Mutational analysis of a nanobody designed against ribosomal protein uL18

The target is large ribosomal subunit protein uL18.

Target sequence: MMNAKALYKKKALRDRRKLRIKSKLLGDALRPRVSVFRSNRYFYAQAIDDVKQSTITHIDGRKMGFKNTQEDAKKLGALFAEELKKAGIERAVYDRNGYLYHGVVAAFAESLRENGIAL

Starting nanobody, numbered sequentially along the chain: DVQLVESGGGLVQPGGSLRLSCAASGFTFRRYVMGWFRQAPGKEREFIGAITGSLNITWYAYSEKGRFTISRDNSKNTLYLQMNSLRPEDTAVYYCAALNTVNVDDLEYAYWGQGTLVTVSS

Here is the predicted structure of the unmutated complex.
């Protein structure tokens, strides 16, 4: 007779497997998903371990006094790359979060690549 | 022996300018993000701004209005804070620090200076 703990573990393993199969944008601890967000004035990013459902690190352009511009996105990308490398991360899955790949979003990604993060 | 030694503080009139220095030794200066902080009497320590080790990217606390400029000279292991248009509310002890992260809400200091007093008064 399978107990409640065994049933929970079996379901959890299945759910993790479905996440891996379902999305090429899923990240993990070694290759996290870098997801971006743009408000009208500011740019944000976080590195997500989708397996553990936790944020590894983040960067907040508003708190740092940067604007949602290409120039500032390049600075934010360089700073974010330093944080990723401190966490032992050399590669990531880039999640545009529905934004088009140009302007600020492209500048941030290119800056990550220029600073040693394989996307 | 790690040392961070601030200097350049003193008495200055409102509207004046002052340049603070932070001499670093005992660690690989160029590898650290360096920051400036201040603490006025009876107030909590306040982040002013920071600069990366090798990329010379600077950023400042949201409340700053462009009167302060951070720079560094890695060949001299020295961090600088240029303060212009000083006001009485800038009176504080100013500290330099080597930072473990760029995220100011999650700051962990690797090393910390002892401070230099700046007094802005008539």
């Amino acid at each position: 007779m399978m107990n409640a703990k065994a049933l929970y573990k079996k379901k959890a393993l299945r759910d993790r497997r479905k996440l891996r199969i379902k999305s090429k944008l899923l990240g993990d601890a070694l290759r996290p998903r870098v997801s971006v967000f743009r408000s009208n004035r500011y740019f944000y990013a976080q590195a997500i371990d989708d397996v553990k459902q936790s944020t590894i690190t983040h960067i907040d352009g508003r708190k740092m006094g940067f604007k949602n511009t290409q120039e500032d996105a390049k600075k934010l990308g360089a700073l974010f790359a330093e944080e990723l490398k401190k966490a032992g991360i050399e590669r990531a899955v880039y999640d545009r979060n529905g934004y088009l790949y140009h302007g600020v979003v492209a500048a941030f990604a290119e800056s990550l690549r220029e600073n040693g993060i394989a996307l | 022996d790690v040392q961070l030694v601030e200097s350049g503080g003193g008495l200055v009139q409102p509207g004046g300018s002052l340049r603070l220095s932070c001499a670093a030794s005992g660690f690989t200066f160029r590898r650290y993000v360096m920051g400036w902080f201040r603490q006025a009497p009876g107030k909590e320590r306040e982040f002013i701004g920071a600069i990366t080790g090798s990329l010379n990217i600077t950023w400042y606390a949201y409340s700053e209005k462009g009167r302060f400029t951070i720079s560094r000279d890695n060949s001299k292991n020295t961090l600088y804070l240029q303060m212009n248009s000083l006001r009485p509310e800038d009176t504080a002890v100013y500290y330099c620090a080597a930072l473990n992260t760029v995220n100011v809400d999650d700051l962990e200091y690797a090393y910390w200076g002892q401070g230099t007093l700046v007094t802005v008064s008539s």

All structures and mutational effects described here are computed, and none is measured by experiment.

Mutant 1 carries p.Thr52Glu/p.Ile57Val/p.Asn100Glu/p.Asn103Lys, with the starting nanobody as template. In binder CDR2, Thr52 grazes target Leu79 and Glu82, and Ile57 rests against target Lys75 and Leu79. In CDR3, the Asn100 backbone hydrogen-bonds to target Lys86, while Asn103 lies against target His58 and bonds to its backbone. The predicted effect on binding is strongly negative. No reliable complex emerges, so the cause is uncertain, although binder Glu52 may repel target Glu82.

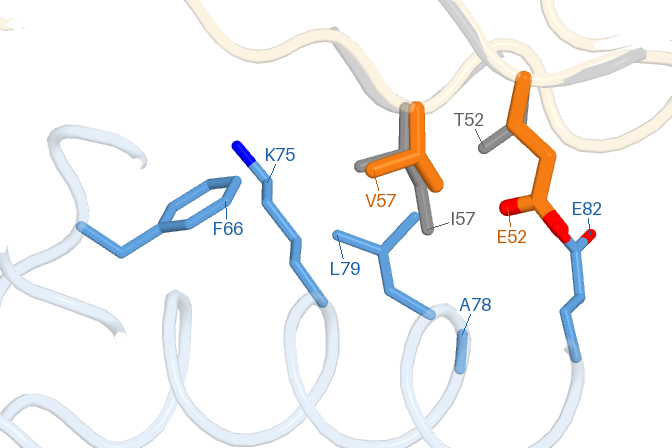
Mutations p.Ile57Val/p.Thr52Glu overlaid on the template pose, with old side chains gray, new ones orange, and target Phe66, Lys75, Ala78, Leu79 and Glu82 blue. Dashes in these pictures mark polar contacts in a single prediction; the text goes by what most predictions agree on, which may be fewer bonds.

Mutant 2, p.Thr52His/p.Asn100Gln/p.Asp105Glu, alters the lightly engaged Thr52, the backbone-bonded Asn100, and Asp105, which forms a salt bridge with target Lys63. Per the model, binding moves upward, and this mutant becomes the template. Binder His52 and its neighbor Leu55 now both sit against target Leu79 and Glu82, suggesting that the ring fills space threonine leaves open. Binder Gln100 keeps the backbone bond, and Glu105 hydrogen-bonds to target His58 while lying along Lys63. Binder Val102 loses its backbone bond to target Glu83.

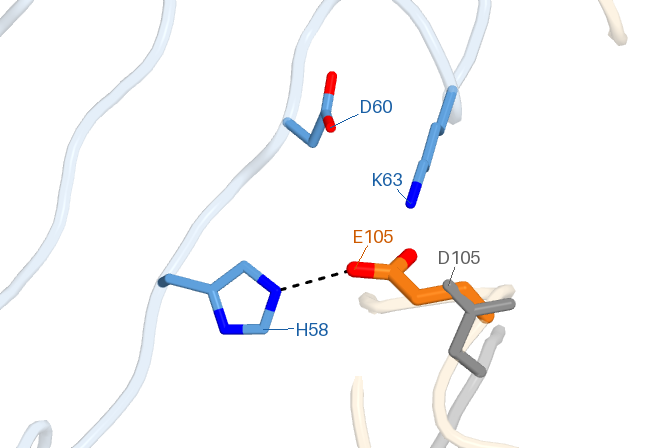
Mutation p.Asp105Glu with target His58, Asp60 and Lys63.

Mutant 3 is p.Leu55Ala/p.Thr101Tyr/p.Val104Tyr/p.Glu105Tyr. Binder Leu55 covers target Ala78, Leu79 and Glu82, and binder Glu105 engages target His58 and Lys63. Binder Thr101 only brushes target Glu83 and Lys86, as Val104 does target Lys63. Against the template, these mutations are predicted to leave a much poorer binder. Its placement is uncertain, and both lost leucine packing and crowding by the tyrosines could contribute.

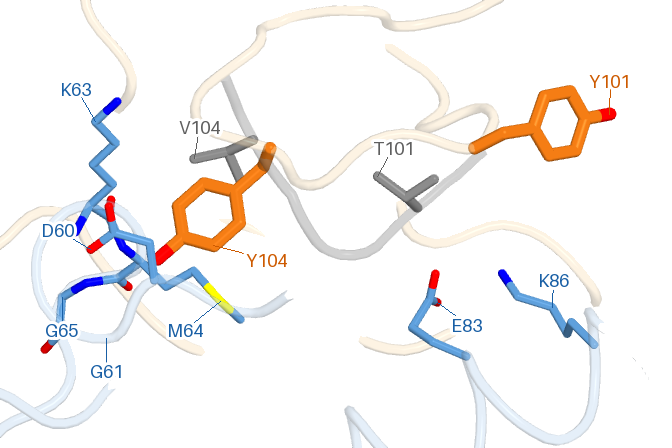
Mutations p.Thr101Tyr/p.Val104Tyr overlaid on the template pose, with target Asp60, Gly61, Lys63, Met64, Gly65, Glu83 and Lys86.

Mutant 4, p.Trp59Ile/p.Asn103His, replaces the tryptophan lying across target Met64, Phe66 and Leu79 and the asparagine bonded to target His58. Owing to these mutations, the modelled complex weakens greatly and has no well-defined arrangement. Isoleucine probably cannot cover this hydrophobic patch as the broad indole does, but its effect cannot be separated from that of binder His103.

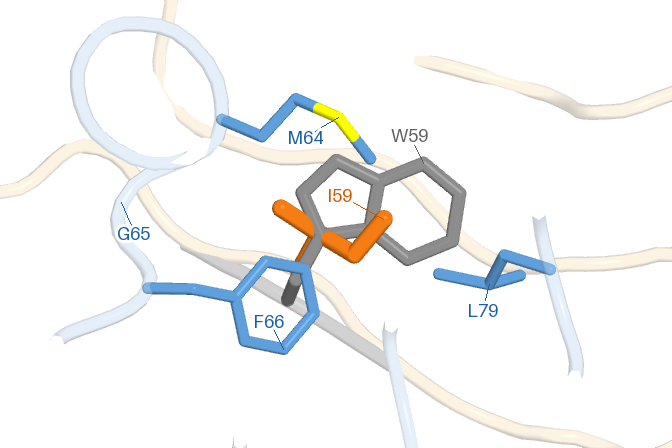
Mutation p.Trp59Ile overlaid on the template pose, with target Met64, Gly65, Phe66 and Leu79.

Mutant 5 carries p.Val102Gly/p.Asn103Leu. Binder Val102 nestles among target Met64, Leu79 and Glu83, beside the bond from Asn103 to target His58. Swapping in this pair is expected to give a far weaker binder. The model finds no dependable binding mode. Glycine removes a nonpolar side chain and leucine has no side-chain hydrogen-bonding group, so either could loosen CDR3.

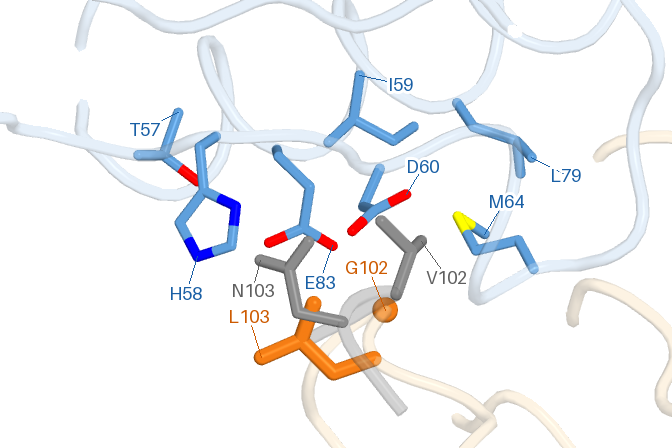
Mutations p.Val102Gly/p.Asn103Leu with target Thr57, His58, Ile59, Asp60, Met64, Leu79 and Glu83.

Mutant 6 is p.Met34Leu/p.Ser54Arg. Binder Met34, in CDR1, has no persistent target contact, and Ser54, in CDR2, just reaches target Glu82. The computed effect on binding is positive, and both mutations enter the template. Binder Arg54 forms a salt bridge with target Glu82, a plausible source of the gain despite the like charge of nearby target Lys85. The backbones of binder Arg31 and Val102 gain bonds to target Lys86 and Glu83, respectively. Binder Val102 also meets target Ile59, while binder Glu105 releases its bond to target His58.

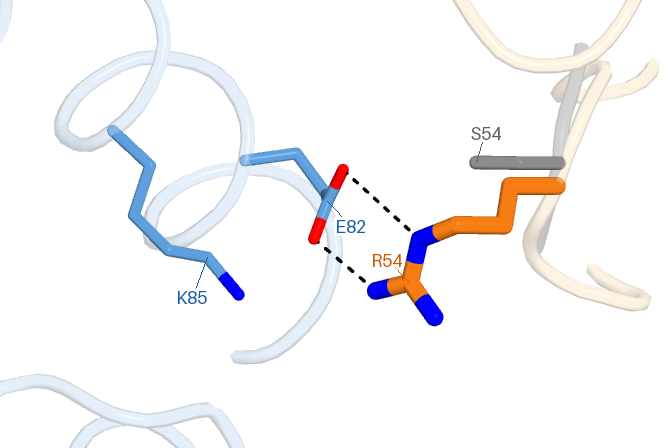
Mutation p.Ser54Arg with target Glu82 and Lys85.

Mutant 7, p.His52Ser/p.Arg54Lys/p.Gln100Asn, changes the ring against target Leu79 and Glu82, the arginine paired with Glu82, and the residue backbone-bonded to target Lys86. Per the model, binding moves downward relative to the template. Binder Lys54 keeps the salt bridge and Asn100 the backbone bond, but Ser52 only skims target Leu79, and binder Arg31 loses its bond. Reduced packing at position 52 is the likeliest explanation.

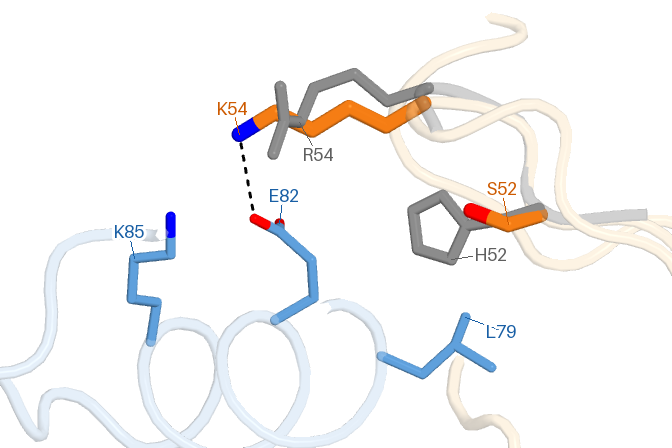
Mutations p.Arg54Lys/p.His52Ser with target Leu79, Glu82 and Lys85.

Mutant 8 carries p.Val33Thr/p.Asn56Lys/p.Gln100Pro. Of the replaced residues, only Gln100 consistently contacts the target, through its backbone bond to Lys86. The mutations are predicted to leave a poorer binder than the template. Binder Pro100 retains that bond, yet Thr101 loses a hydrogen bond to target Glu83, and binder Val102 leaves target Ile59. Proline may constrain CDR3 enough to displace its neighbors.

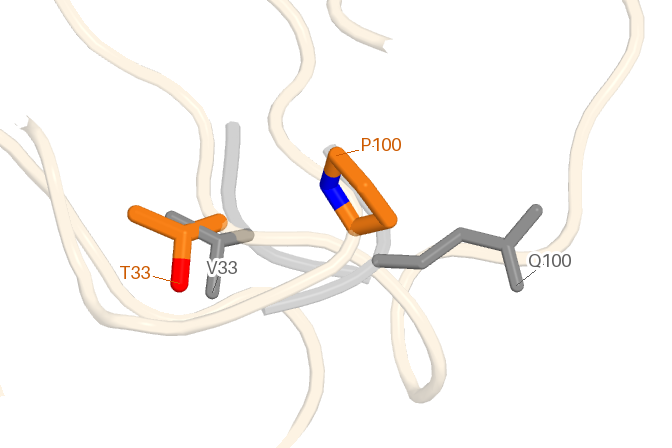
Mutations p.Gln100Pro/p.Val33Thr, with no target residue near enough to draw.

Mutant 9 is p.Arg31Tyr/p.Leu34Met/p.Leu99Gly/p.Tyr109Asn. The backbone of binder Arg31 bonds to target Lys86, whereas the other residues make no lasting target contact. With these mutations, the computed complex weakens. Binder Tyr31 merely grazes target Lys86, and binder Arg54 is no longer close to target Lys85. These shifts explain little, and the cause may instead be poorer internal support for the loops.

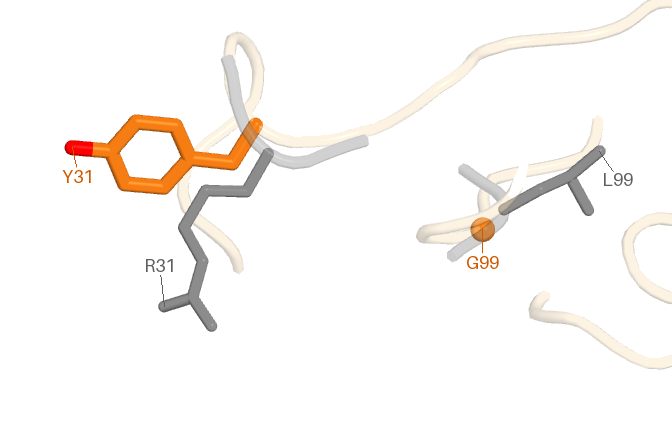
Mutations p.Arg31Tyr/p.Leu99Gly, with no target residue within drawing range.

Mutant 10, p.Leu55Val/p.Ile57Val/p.Trp59Val/p.Asn103Asp, changes the CDR2 residues covering target Leu79 and its surroundings, together with the asparagine bonded to target His58. Swapping these in is expected to make the nanobody a much weaker binder. It cannot be docked with confidence. The valines are probably too short to cover the same surface, and aspartate lacks the hydrogen-bond donor of the asparagine amide.

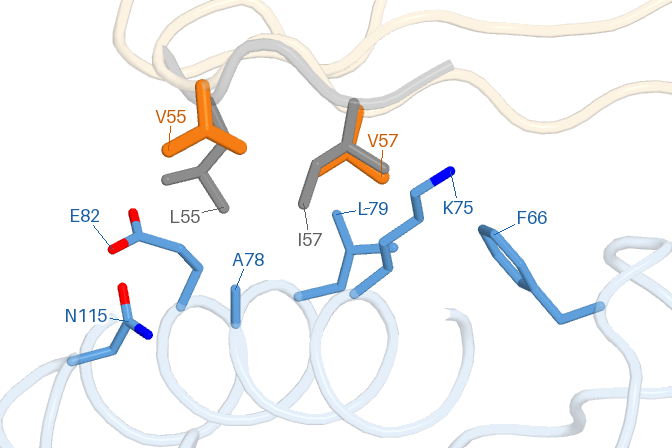
Mutations p.Leu55Val/p.Ile57Val overlaid on the template pose, with target Phe66, Lys75, Ala78, Leu79, Glu82 and Asn115.

Mutant 11 carries p.His52Asn/p.Asn103Glu. Binder His52 leans on target Leu79 and Glu82, while binder Asn103 lies against target His58, bonding to its backbone and side chain. The predicted effect on binding is strongly negative. Binder Asn52 retains only target Leu79, and binder Glu103 keeps only a side-chain bond to target His58. Binder Arg31 loses its bond, and Val102 withdraws from target Ile59 and Leu79, suggesting that the longer, charged glutamate unseats CDR3.

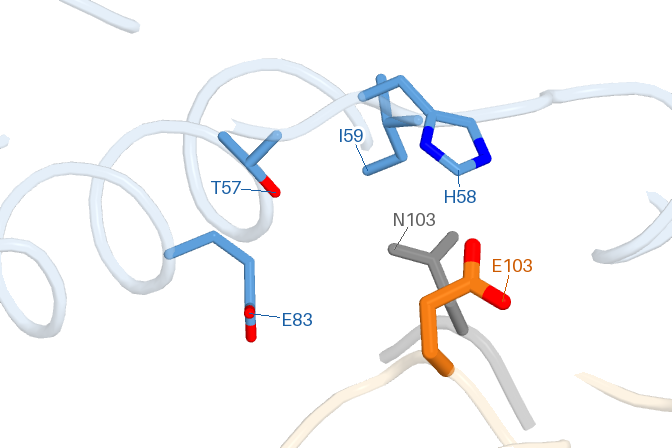
Mutation p.Asn103Glu with target Thr57, His58, Ile59 and Glu83.

Mutant 12 is p.Val33Thr/p.His52Ser/p.Thr58Pro/p.Gln100Pro. Binder His52 and Gln100 make the contacts described above, Val33 has no regular partner, and Thr58 brushes target Phe66. Per the model, binding moves sharply downward. The new residues all touch the target only lightly, and binder Leu55, Thr101 and Val102 lose their interactions with target Leu79, Glu83 and Ile59, respectively. The drop exceeds that of mutant 8, so the added Ser52 and Pro58 appear to disturb CDR2 as well.

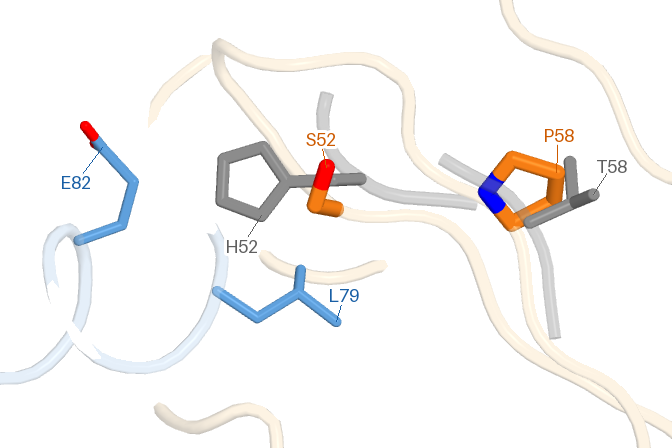
Mutations p.His52Ser/p.Thr58Pro with target Leu79 and Glu82.

Mutant 13 carries p.Asn56Gly/p.Glu105Asp. In the current template, Asn56 has no stable target partner and Glu105 forms a salt bridge with target Lys63. The pair is predicted to leave binding essentially unchanged, and the template is retained. Binder Asp105 preserves the bridge, so charge seems to matter more than length here. Binder Arg31 loses its bond to target Lys86, suggesting that this bond is dispensable.

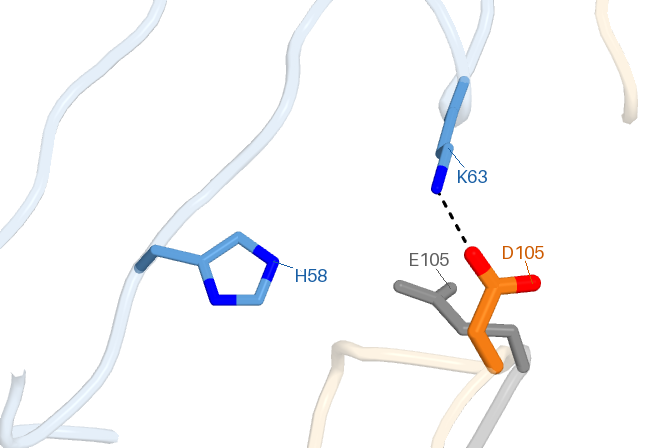
Mutation p.Glu105Asp with target His58 and Lys63.

Mutant 14, p.Leu55Thr/p.Trp59Phe, replaces the leucine on target Ala78, Leu79 and Glu82 and the tryptophan on target Met64, Phe66 and Leu79. Owing to these mutations, the predicted complex weakens severely, leaving no trustworthy geometry. Because CDR3 is unaltered, the result points to CDR2 packing, although either the smaller ring or the short, polar threonine could be responsible.

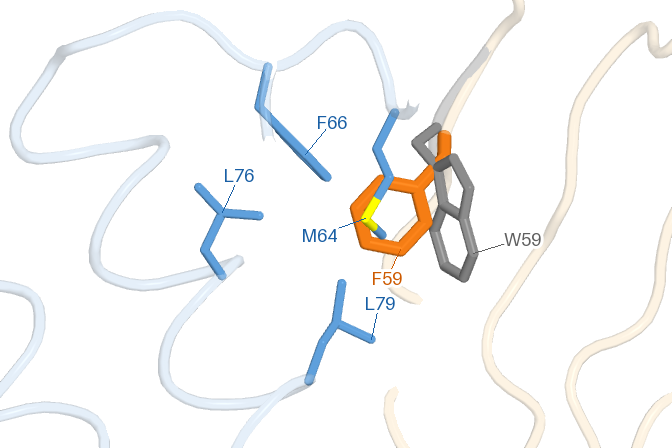
Mutation p.Trp59Phe overlaid on the template pose, with target Met64, Phe66, Leu76 and Leu79.

Mutant 15 is p.Ile57Tyr/p.Asn103Ser. Binder Ile57 abuts target Lys75 and Leu79, and binder Asn103 bonds to target His58. Swapping in these residues is expected to yield a far weaker binder. Its orientation on the target is unresolved. Tyrosine may fit poorly against the target helix, and serine may be too short to reach the target backbone.

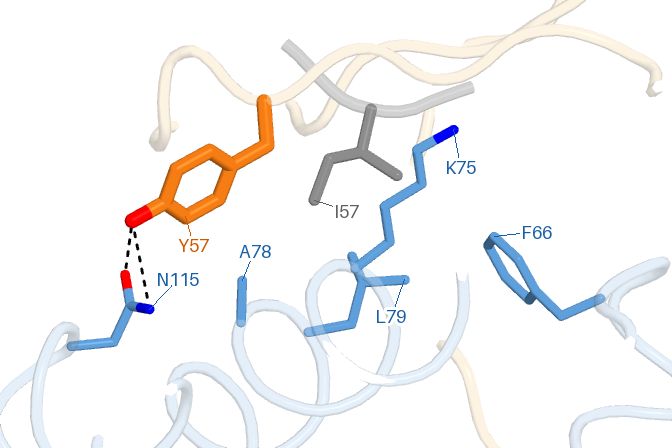
Mutation p.Ile57Tyr with target Phe66, Lys75, Ala78, Leu79 and Asn115.

Mutant 16, p.Leu55Glu/p.Thr58Arg/p.Asn103Ile, alters the leucine on the target helix, the threonine at the edge of target Phe66 and the asparagine at target His58. The modelled effect on binding is strongly negative, and no credible complex results. Binder Glu55 would put a negative charge beside target Glu82, and binder Ile103 cannot hydrogen-bond through its side chain, both plausible penalties.

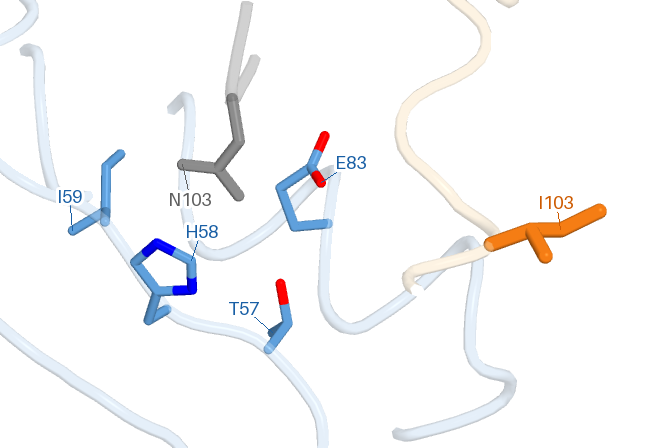
Mutation p.Asn103Ile overlaid on the template pose, with target Thr57, His58, Ile59 and Glu83.

Mutant 17 carries p.Phe29Ser/p.Arg30Ser/p.Arg31Tyr/p.Tyr32Arg. The only consistent contact from this CDR1 stretch is the Arg31 backbone bond to target Lys86. Per the model, binding moves upward, and this mutant becomes the template. The old bond disappears, but binder Arg32 forms a salt bridge with target Glu82. In the binder framework, Tyr60 gains a backbone-to-backbone hydrogen bond with target Gly65, and Tyr62 settles against target Tyr42. The new charge pair and wider footprint probably help, though no mutation is tested alone.

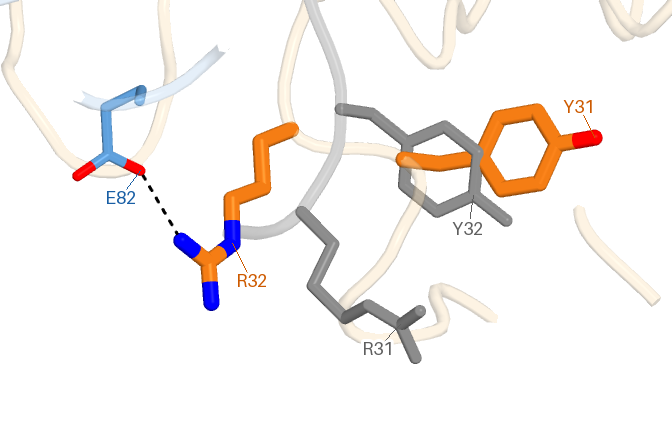
Mutations p.Arg31Tyr/p.Tyr32Arg with target Glu82.

Mutant 18 is p.Leu55Trp/p.Thr101Lys/p.Asn103Ser. Binder Leu55 lies on target Ala78, Leu79 and Glu82, while binder Thr101 and Asn103 hydrogen-bond to target Glu83 and His58, respectively. Against the template, the mutations are predicted to leave a much poorer binder. No reliable placement is found. Tryptophan may crowd the helix, and any attraction of the lysine to target Glu83 apparently fails to compensate for the residues replaced.

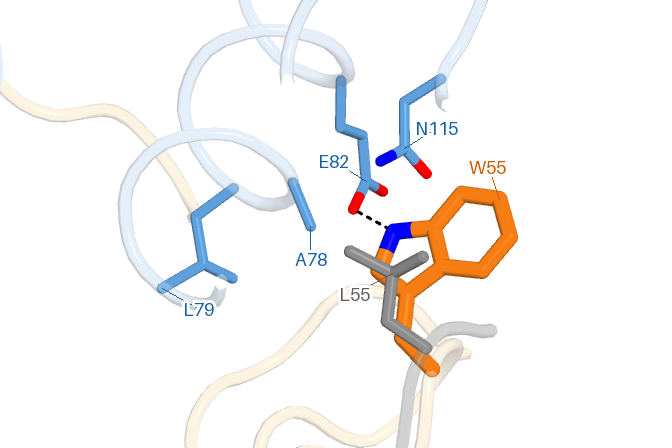
Mutation p.Leu55Trp with target Ala78, Leu79, Glu82 and Asn115.

The best design is mutant 17, which also inherits the mutations of mutants 2 and 6. Its interface is confidently modelled, and it is predicted to bind far better than the starting nanobody.

Final sequence: DVQLVESGGGLVQPGGSLRLSCAASGFTSSYRVLGWFRQAPGKEREFIGAIHGRLNITWYAYSEKGRFTISRDNSKNTLYLQMNSLRPEDTAVYYCAALQTVNVEDLEYAYWGQGTLVTVSS

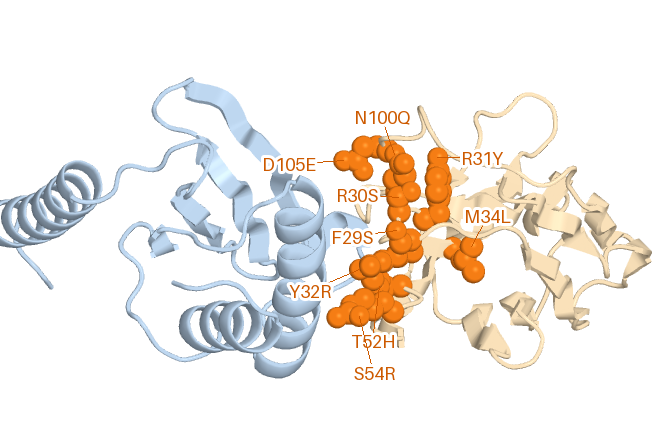
The whole final complex, with the target pale blue, the binder pale orange and side chains that differ from the start as orange spheres.

The predictions favor a hydrophobic CDR2 surface over target Leu79 and the surrounding Met64, Phe66, Lys75 and Ala78. Binder Leu55 and Ile57 supply medium-sized aliphatic side chains, Trp59 a broad aromatic one, and His52 a ring that extends the packing to target Glu82. In CDR3, they favor a compact nonpolar Val102, a Thr101 hydroxyl for target Glu83, and the short amide of Asn103 for the backbone of target His58. Every mutant replacing binder Leu55, Ile57, Trp59 or Asn103 fares far worse in the model, although always with other mutations present.

Around this core, the predictions favor complementary charges, with arginines at binder positions 32 and 54 facing target Glu82 and either acidic residue at binder position 105 facing target Lys63. Binder position 100 bonds through its backbone with either glutamine or asparagine, and framework Tyr60 and Tyr62 extend the interface. The model disfavors combinations that shrink or greatly enlarge the core side chains, place acidic residues near target Glu82, introduce proline into the contacting loops, or give up the asparagine at position 103.